The target is a DUF960 family protein from Brochothrix thermosphacta.

Target sequence: MIDKYVTRVAHTEIPFVLQQLIWRLYERGYPETKKQDYLQVFIINREEGYTKITMKQERPMEKQVIPINQLFDFNGSVWLIKENEYIVMMLPSDY

Starting nanobody, numbered sequentially along the chain: QVQLVESGGGLVQAGGSLRLSCTASGRTSSIDTMAWFRQAPGKEREFLATVFWSDGSTYYMDSVKGRFTISRDKGKNTVYLQMDSLKPEDTAVYYCTAITGKFDPEQYWGQGTQVTVSS

Predicted structure:
Amino acid sequence: MIDKYVTRVAHTEIPFVLQQLIWRLYERGYPETKKQDYLQVFIINREEGYTKITMKQERPMEKQVIPINQLFDFNGSVWLIKENEYIVMMLPSDY
Amino acid sequence: QVQLVESGGGLVQAGGSLRLSCTASGRTSSIDTMAWFRQAPGKEREFLATVFWSDGSTYYMDSVKGRFTISRDKGKNTVYLQMDSLKPEDTAVYYCTAITGKFDPEQYWGQGTQVTVSS
Repeated sequence: MIDKYVTRVAHTEIPFVLQQLIWRLYERGYPETKKQDYLQVFIINREEGYTKITMKQERPMEKQVIPINQLFDFNGSVWLIKENEYIVMMLPSDY
Repeated sequence: QVQLVESGGGLVQAGGSLRLSCTASGRTSSIDTMAWFRQAPGKEREFLATVFWSDGSTYYMDSVKGRFTISRDKGKNTVYLQMDSLKPEDTAVYYCTAITGKFDPEQYWGQGTQVTVSS
């Protein structure tokens, strides 16, 4: 079992329910492949009446757009970076 | 609806250990995640640790890595927080929370249990 962490800044900025949803999307992965890159990028856009989450990676190049019928008080990017022993949820500014 | 009741709080000396419990009741079959937060007087509520209910995987706030351990017993609908090497700054009300639903999540809170760490 790989250990998961969240940075102080990410915890402060990202609503907890949204953090959980991001972890669930990460666990589900991409429909076309189970191969996951070490970096997963989640772009969160607050739309009219819903939240759009764009999940993407570079190698192999994958992208999925997930509409969520809830609003979250957050717009921006969230990164999940996998190391050998753990995965860290962070904001790009943490890097 | 999910109801959460925390227990196990109390007074402990610095360097000591304490184990918190939180038992869920009601519509517990929809629980996806349970977690612990804390709130010290005059501060915002702070995330500590999460366990995903189905597979038992966990994640932690960086600041408590190595000192706190979250675990669960699905049969008892109970989550635990083992707190070791306690410091006076760990003094707070500790709250249990549950999230129901994987992709349409709702969050429920317990009423909290006081932990006081004396020097």

All structures and changes in binding described here come from computation rather than measurement.

## Trial 1: A35Q

The binder's Ala35, in CDR1, rests against the target's Phe16. A35Q is predicted to leave binding essentially unchanged, so we keep the starting design. Glutamine still meets Phe16, while a backbone hydrogen bond from binder Tyr60 to target Val6 disappears. The longer side chain seems to fit without adding anything useful.

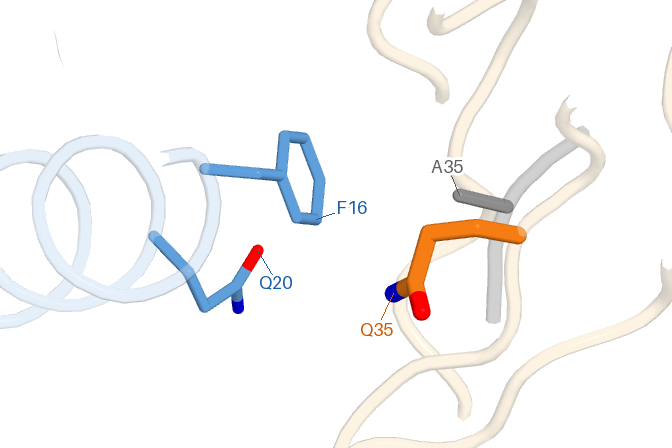
A35Q near the target's Phe16 and Gln20, with the old side chain gray, the new one orange and target residues blue. These views use one predicted model apiece and draw its polar contacts as dashes; a bond that most other predictions lack is treated as absent in the text.

## Trial 2: Q107P

In CDR3, Gln107 lies against the target's Val17. Computationally, the binder carrying Q107P binds less well than the starting design and is set aside. No reliable pose emerges, so I can only suggest that proline, which restricts the backbone and lacks an amide hydrogen, distorts this end of the loop.

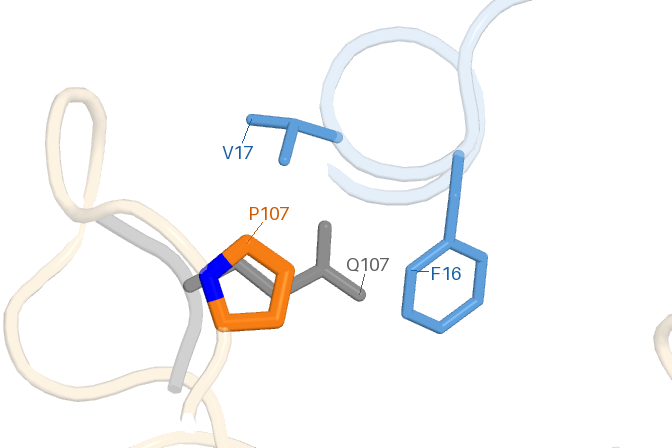
Q107P beside the target's Phe16 and Val17.

## Trial 3: D32N

Asp32 in CDR1 forms a salt bridge and a backbone hydrogen bond with the target's Arg24. If D32N is introduced, binding is expected to weaken, and we leave it out. The model cannot place this variant with confidence. Asparagine is about the size of aspartate but neutral, which points to the negative charge as the useful feature.

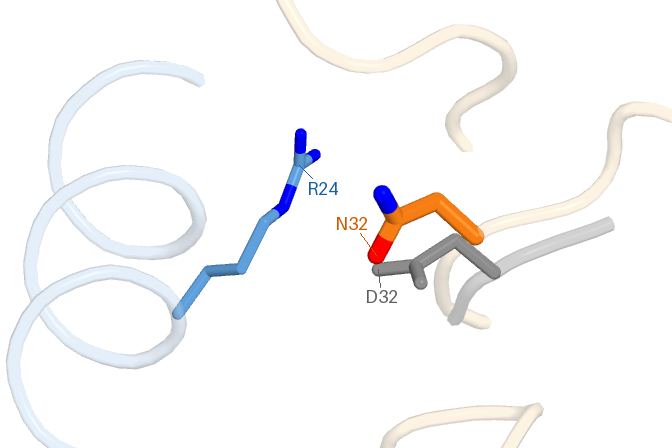
D32N with the target's Arg24.

## Trial 4: T33S

The neighbouring Thr33 sits against the target's Gln20. For the T33S variant, predicted binding is stronger, making it the best design so far. Serine hydrogen-bonds to Gln20, and the binder's Phe52 now reaches that residue too. Removing threonine's methyl group probably lets the hydroxyl turn toward the glutamine amide.

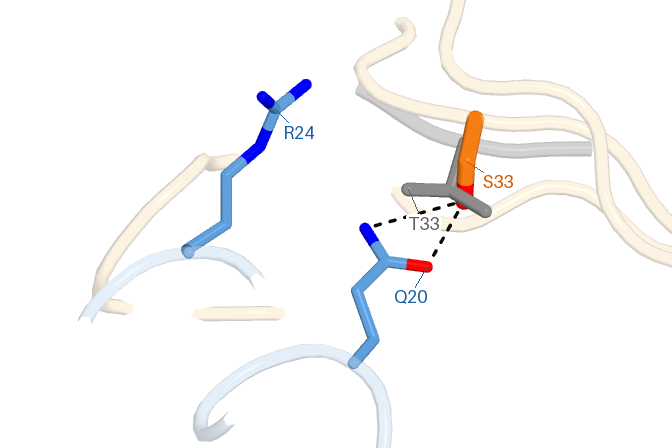
T33S near the target's Gln20 and Arg24.

## Trial 5: F52M, I99V and K102L

Phe52 in CDR2 covers the target's Gln20, Trp23 and Arg24. In CDR3, Ile99 contacts target Phe16, Val17 and Gln20, while Lys102 lies against Arg24, one positive charge beside another. Set against the best design so far, the variant with F52M, I99V and K102L is predicted to be far superior, and all three replacements go forward.

Met52 touches only Trp23, Val99 keeps isoleucine's partners, and Leu102 spreads across the target's Arg24, Leu25 and Arg28. Elsewhere, binder Ser54 gains a hydrogen bond to target Glu27 and binder Phe103 reaches target Ile66, although framework residues Phe47 and Tyr60 lose some contacts. Trading charge repulsion for hydrophobic packing at 102 is an attractive explanation, but no replacement can be credited individually.

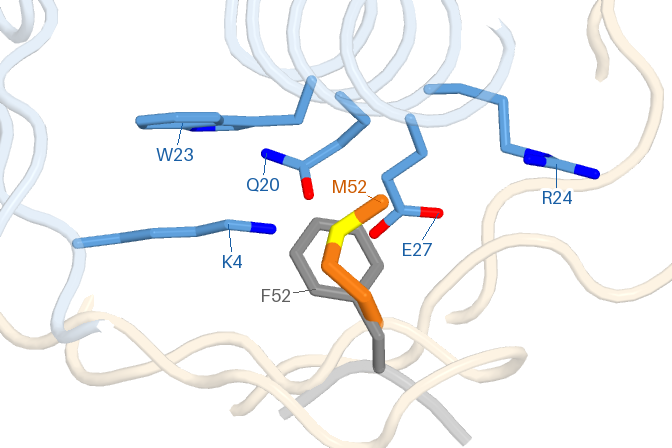
F52M among the target's Lys4, Gln20, Trp23, Arg24 and Glu27.

## Trial 6: M52E

The binder's Met52 leans on the indole ring of the target's Trp23. M52E is predicted to weaken binding greatly, so methionine stays. Glutamate finds a salt bridge with target Lys4, but gives up Trp23 and sits near the negative Glu27. The binder's Tyr59 also loses Gln20 and Trp23, picking up target Tyr5 and the Val6 backbone. The salt bridge apparently cannot pay for the repulsion and lost nonpolar packing.

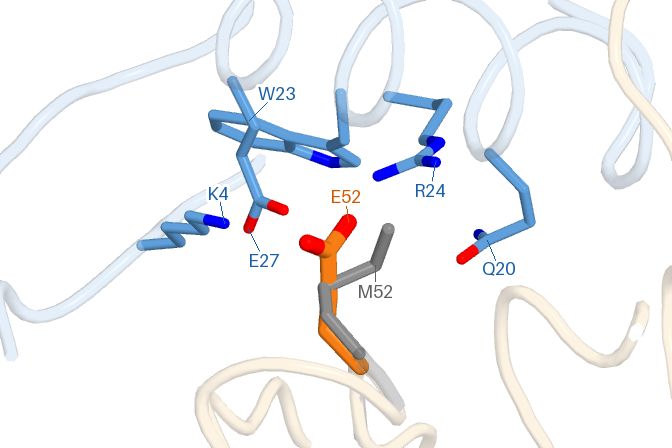
M52E with the target's Lys4, Gln20, Trp23, Arg24 and Glu27.

## Trial 7: Q107R

We return to the binder's Gln107 and its contact with target Val17. The binder carrying Q107R is computed to bind much more poorly than the best design so far, and is dropped. There is no trustworthy pose to inspect. A long, charged side chain may be awkward beside this hydrophobic surface, though proline's poor showing suggests that charge is not the only constraint.

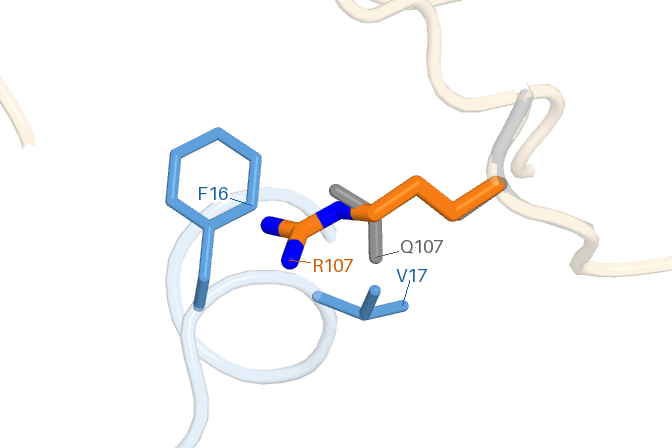
Q107R near the target's Phe16 and Val17, with the variant laid onto the earlier design's pose.

## Trial 8: S54R, L102D and D104L

Ser54 in CDR2 hydrogen-bonds to the target's Glu27. In CDR3, Leu102 contacts target Arg24, Leu25 and Arg28, and Asp104 rests on target Asn69. With S54R, L102D and D104L introduced together, binding is expected to fall sharply, and none is kept.

Arg54 lands near the target's equally positive Arg24. Asp102 loses leucine's contacts and only grazes target Leu21, while Leu104 stays on Asn69. The surrounding loop loosens too: binder Phe103 loses Ile66 and its backbone hydrogen bond to Asn69, and binder Pro105 loses Leu21. Repulsion and lost packing may both contribute, but this trial cannot separate them.

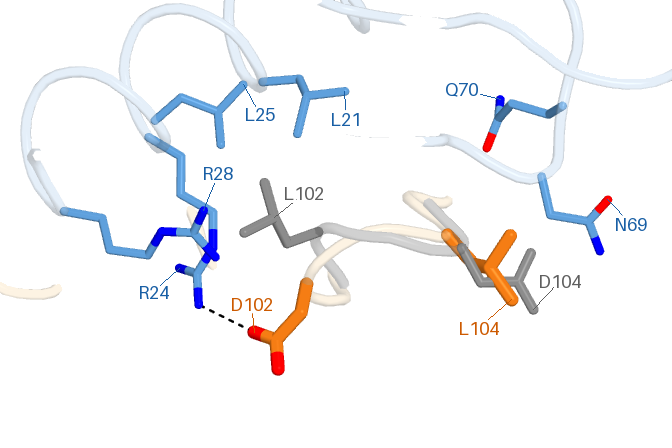
L102D and D104L with the target's Leu21, Arg24, Leu25, Arg28, Asn69 and Gln70.

## Trial 9: A35S

The binder's Ala35 still faces the ring of target Phe16. The A35S variant has stronger predicted binding and becomes the best design so far. Serine keeps that contact without any new hydrogen bond to the target, while binder Val99 loses Phe16 and Leu102 loses target Arg28. These contacts do not explain the gain.

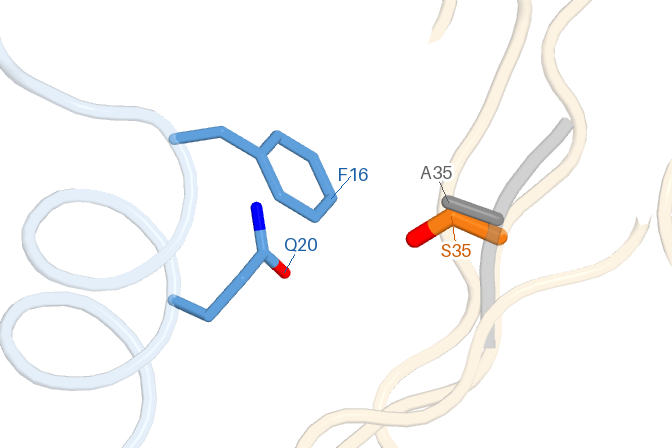
A35S beside the target's Phe16 and Gln20.

## Trial 10: P105S

Pro105 in CDR3 nestles among the target's Leu21, Ile68 and Gln70. Compared with the best design so far, the P105S variant is far inferior in modelled binding, so proline remains. The complex is too uncertain to read. Proline probably both fills a largely nonpolar hollow and stiffens the loop, and serine would do neither well.

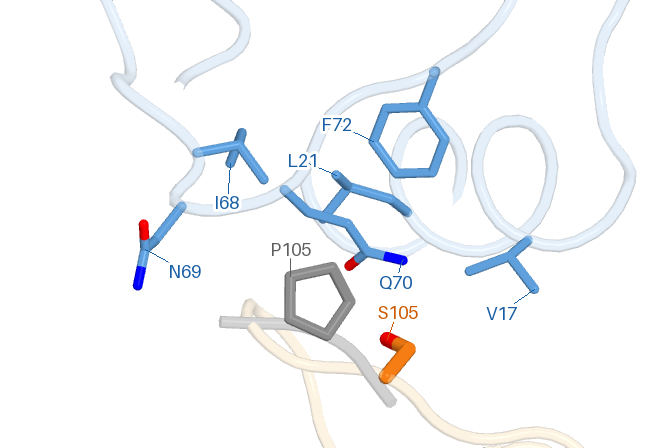
P105S among the target's Val17, Leu21, Ile68, Asn69, Gln70 and Phe72.

## Trial 11: D32E

The binder's Asp32 lies along target Arg24 and forms a salt bridge with it. D32E is predicted to strengthen binding and is carried forward. Glutamate preserves both interactions, and binder Val99 regains target Phe16. The extra methylene may let the charges meet more comfortably. Taken with D32N, this suggests that the position wants an acid.

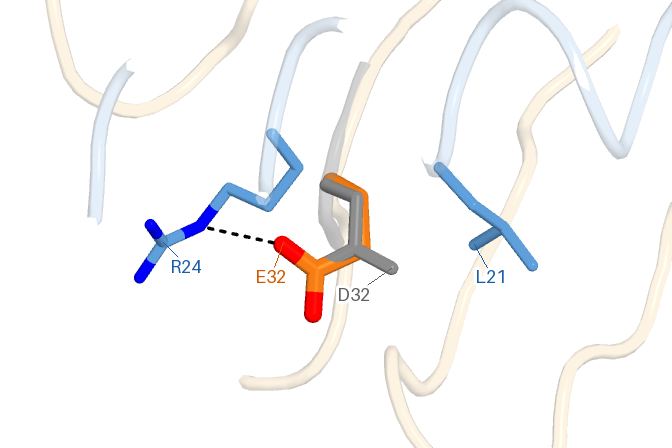
D32E near the target's Leu21 and Arg24.

## Trial 12: F103Y

Phe103 in CDR3 contacts the target's Ile66, and its backbone hydrogen-bonds to that of target Asn69. Computationally, the F103Y binder performs comparably to the best design so far, which we retain. Tyrosine keeps both interactions and adds a hydrogen bond to target Arg28, but binder Val99 loses Phe16 and Leu102 loses Arg24. The new bond may be offset by those losses, or simply worth little in competition with water.

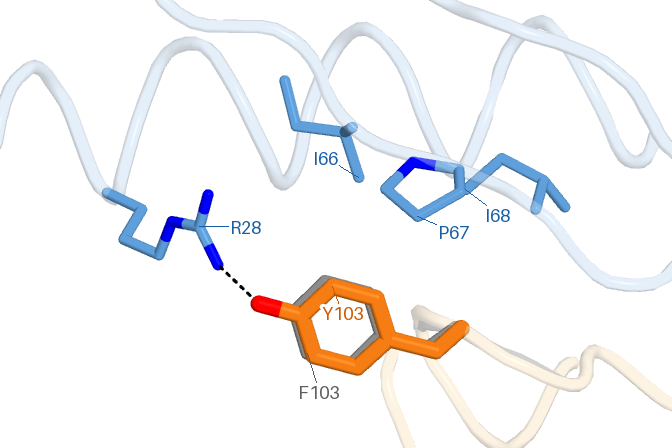
F103Y with the target's Arg28, Ile66, Pro67 and Ile68.

## Trial 13: S54D

The hydroxyl of binder Ser54 donates a hydrogen bond to target Glu27. If S54D is introduced, predicted binding stays about the same, and serine is kept. Aspartate replaces that bond with a like-charge encounter, and binder Val99 slips off target Phe16. I would expect a penalty from this chemistry, so its absence suggests a forgiving, perhaps solvent-exposed position.

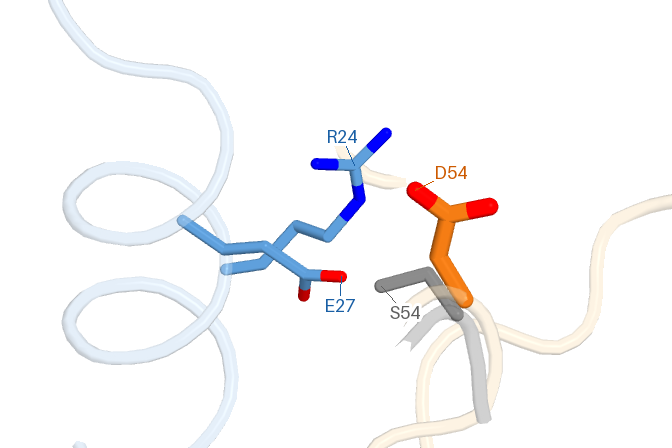
S54D near the target's Arg24 and Glu27.

## Trial 14: S54T

S54T adds a methyl group to the same binder serine, the partner of target Glu27. This variant's computed binding is on par with the best design so far, so it is not adopted. Threonine touches Glu27 without the hydrogen bond, while binder Ser57 loses target Met1 and Val99 loses Phe16. Again, the bond to Glu27 looks dispensable.

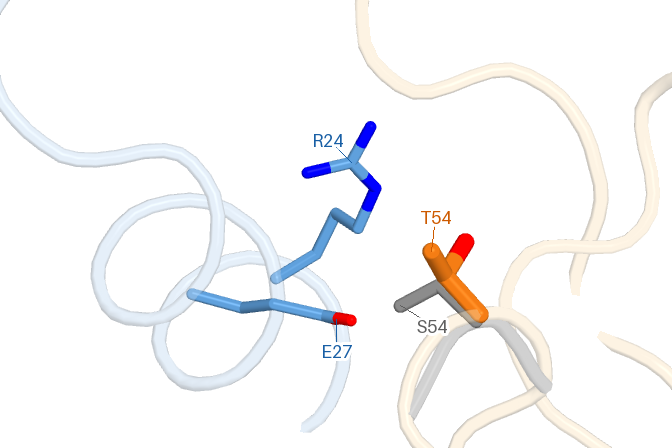
S54T beside the target's Arg24 and Glu27.

## Trial 15: S35Y

The binder's Ser35 sits against target Phe16. Set against the best design so far, the S35Y variant is predicted to bind much more weakly and is discarded. It yields no dependable pose. Since alanine, serine and flexible glutamine all fit here, the likely trouble is a bulky, rigid ring with nowhere to go.

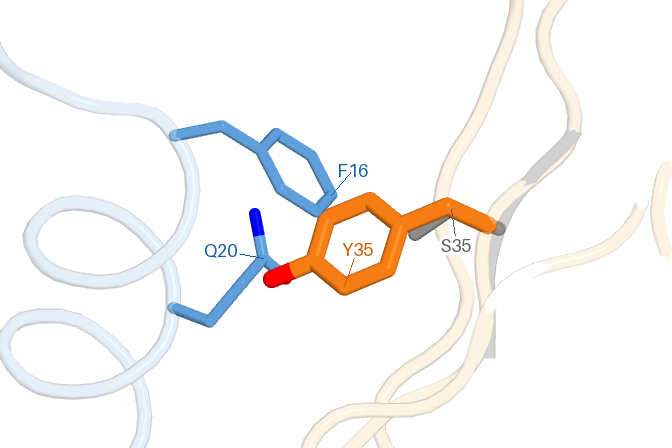
S35Y near the target's Phe16 and Gln20, with the variant laid onto the earlier design's pose.

## Trial 16: F103H

The binder's Phe103 has its ring on target Ile66 and its backbone paired with Asn69. F103H is predicted to make no appreciable difference to binding, so phenylalanine stays. Histidine trades Ile66 for a hydrogen bond to the backbone of target Pro67, while binder Val99 loses Phe16 and Leu102 loses Arg24. All three rings tried here preserve the Asn69 backbone bond, which may matter more than the choice of ring.

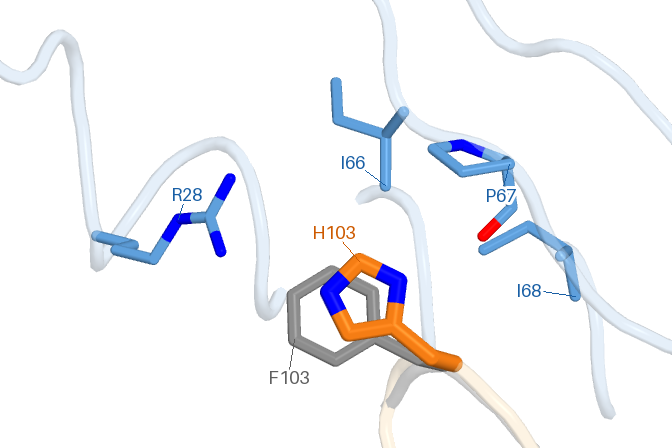
F103H with the target's Arg28, Ile66, Pro67 and Ile68.

## What the target asks of a binder

The best design overall carries D32E, T33S, A35S, F52M, I99V and K102L. It has a confidently modelled interface and is predicted to bind far better than the starting nanobody.

Final sequence: QVQLVESGGGLVQAGGSLRLSCTASGRTSSIESMSWFRQAPGKEREFLATVMWSDGSTYYMDSVKGRFTISRDKGKNTVYLQMDSLKPEDTAVYYCTAVTGLFDPEQYWGQGTQVTVSS

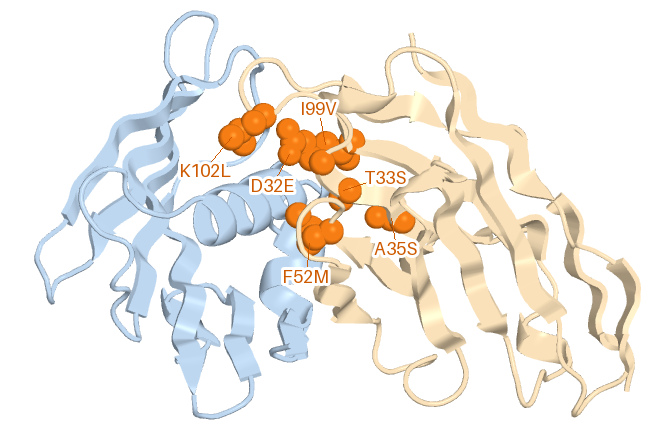
The whole final complex, with the target pale blue, the binder pale orange and side chains that differ from the start as orange spheres.

The predictions favor a binder that covers the target's helical surface from Phe16 to Glu27 with mostly nonpolar side chains and a few well-placed polar ones. In CDR1, they favor an acid at 32, preferably glutamate, opposite target Arg24, serine at 33 bonding to Gln20, and serine at 35 against Phe16.

The nonpolar packing comes from binder Met52 on target Trp23, Val99 on Phe16 and Val17, and Leu102 on Leu21, Arg24 and Leu25, although their benefit is predicted only as a set. Binder Pro105, against target Val17, Leu21, Ile68 and Gln70, is worth preserving, as is Gln107 beside Phe16 and Val17. The binder's Phe37, Phe47 and Tyr59 extend the interface but were never varied.

There is more freedom at binder position 54, where serine, threonine and aspartate score alike, and at 103, where phenylalanine, tyrosine and histidine do. The predictions argue against neutralizing 32, a bulky ring at 35, an acid at 52, serine at 105, and proline or arginine at 107. They also disfavor Arg54, Asp102 and Leu104 in combination.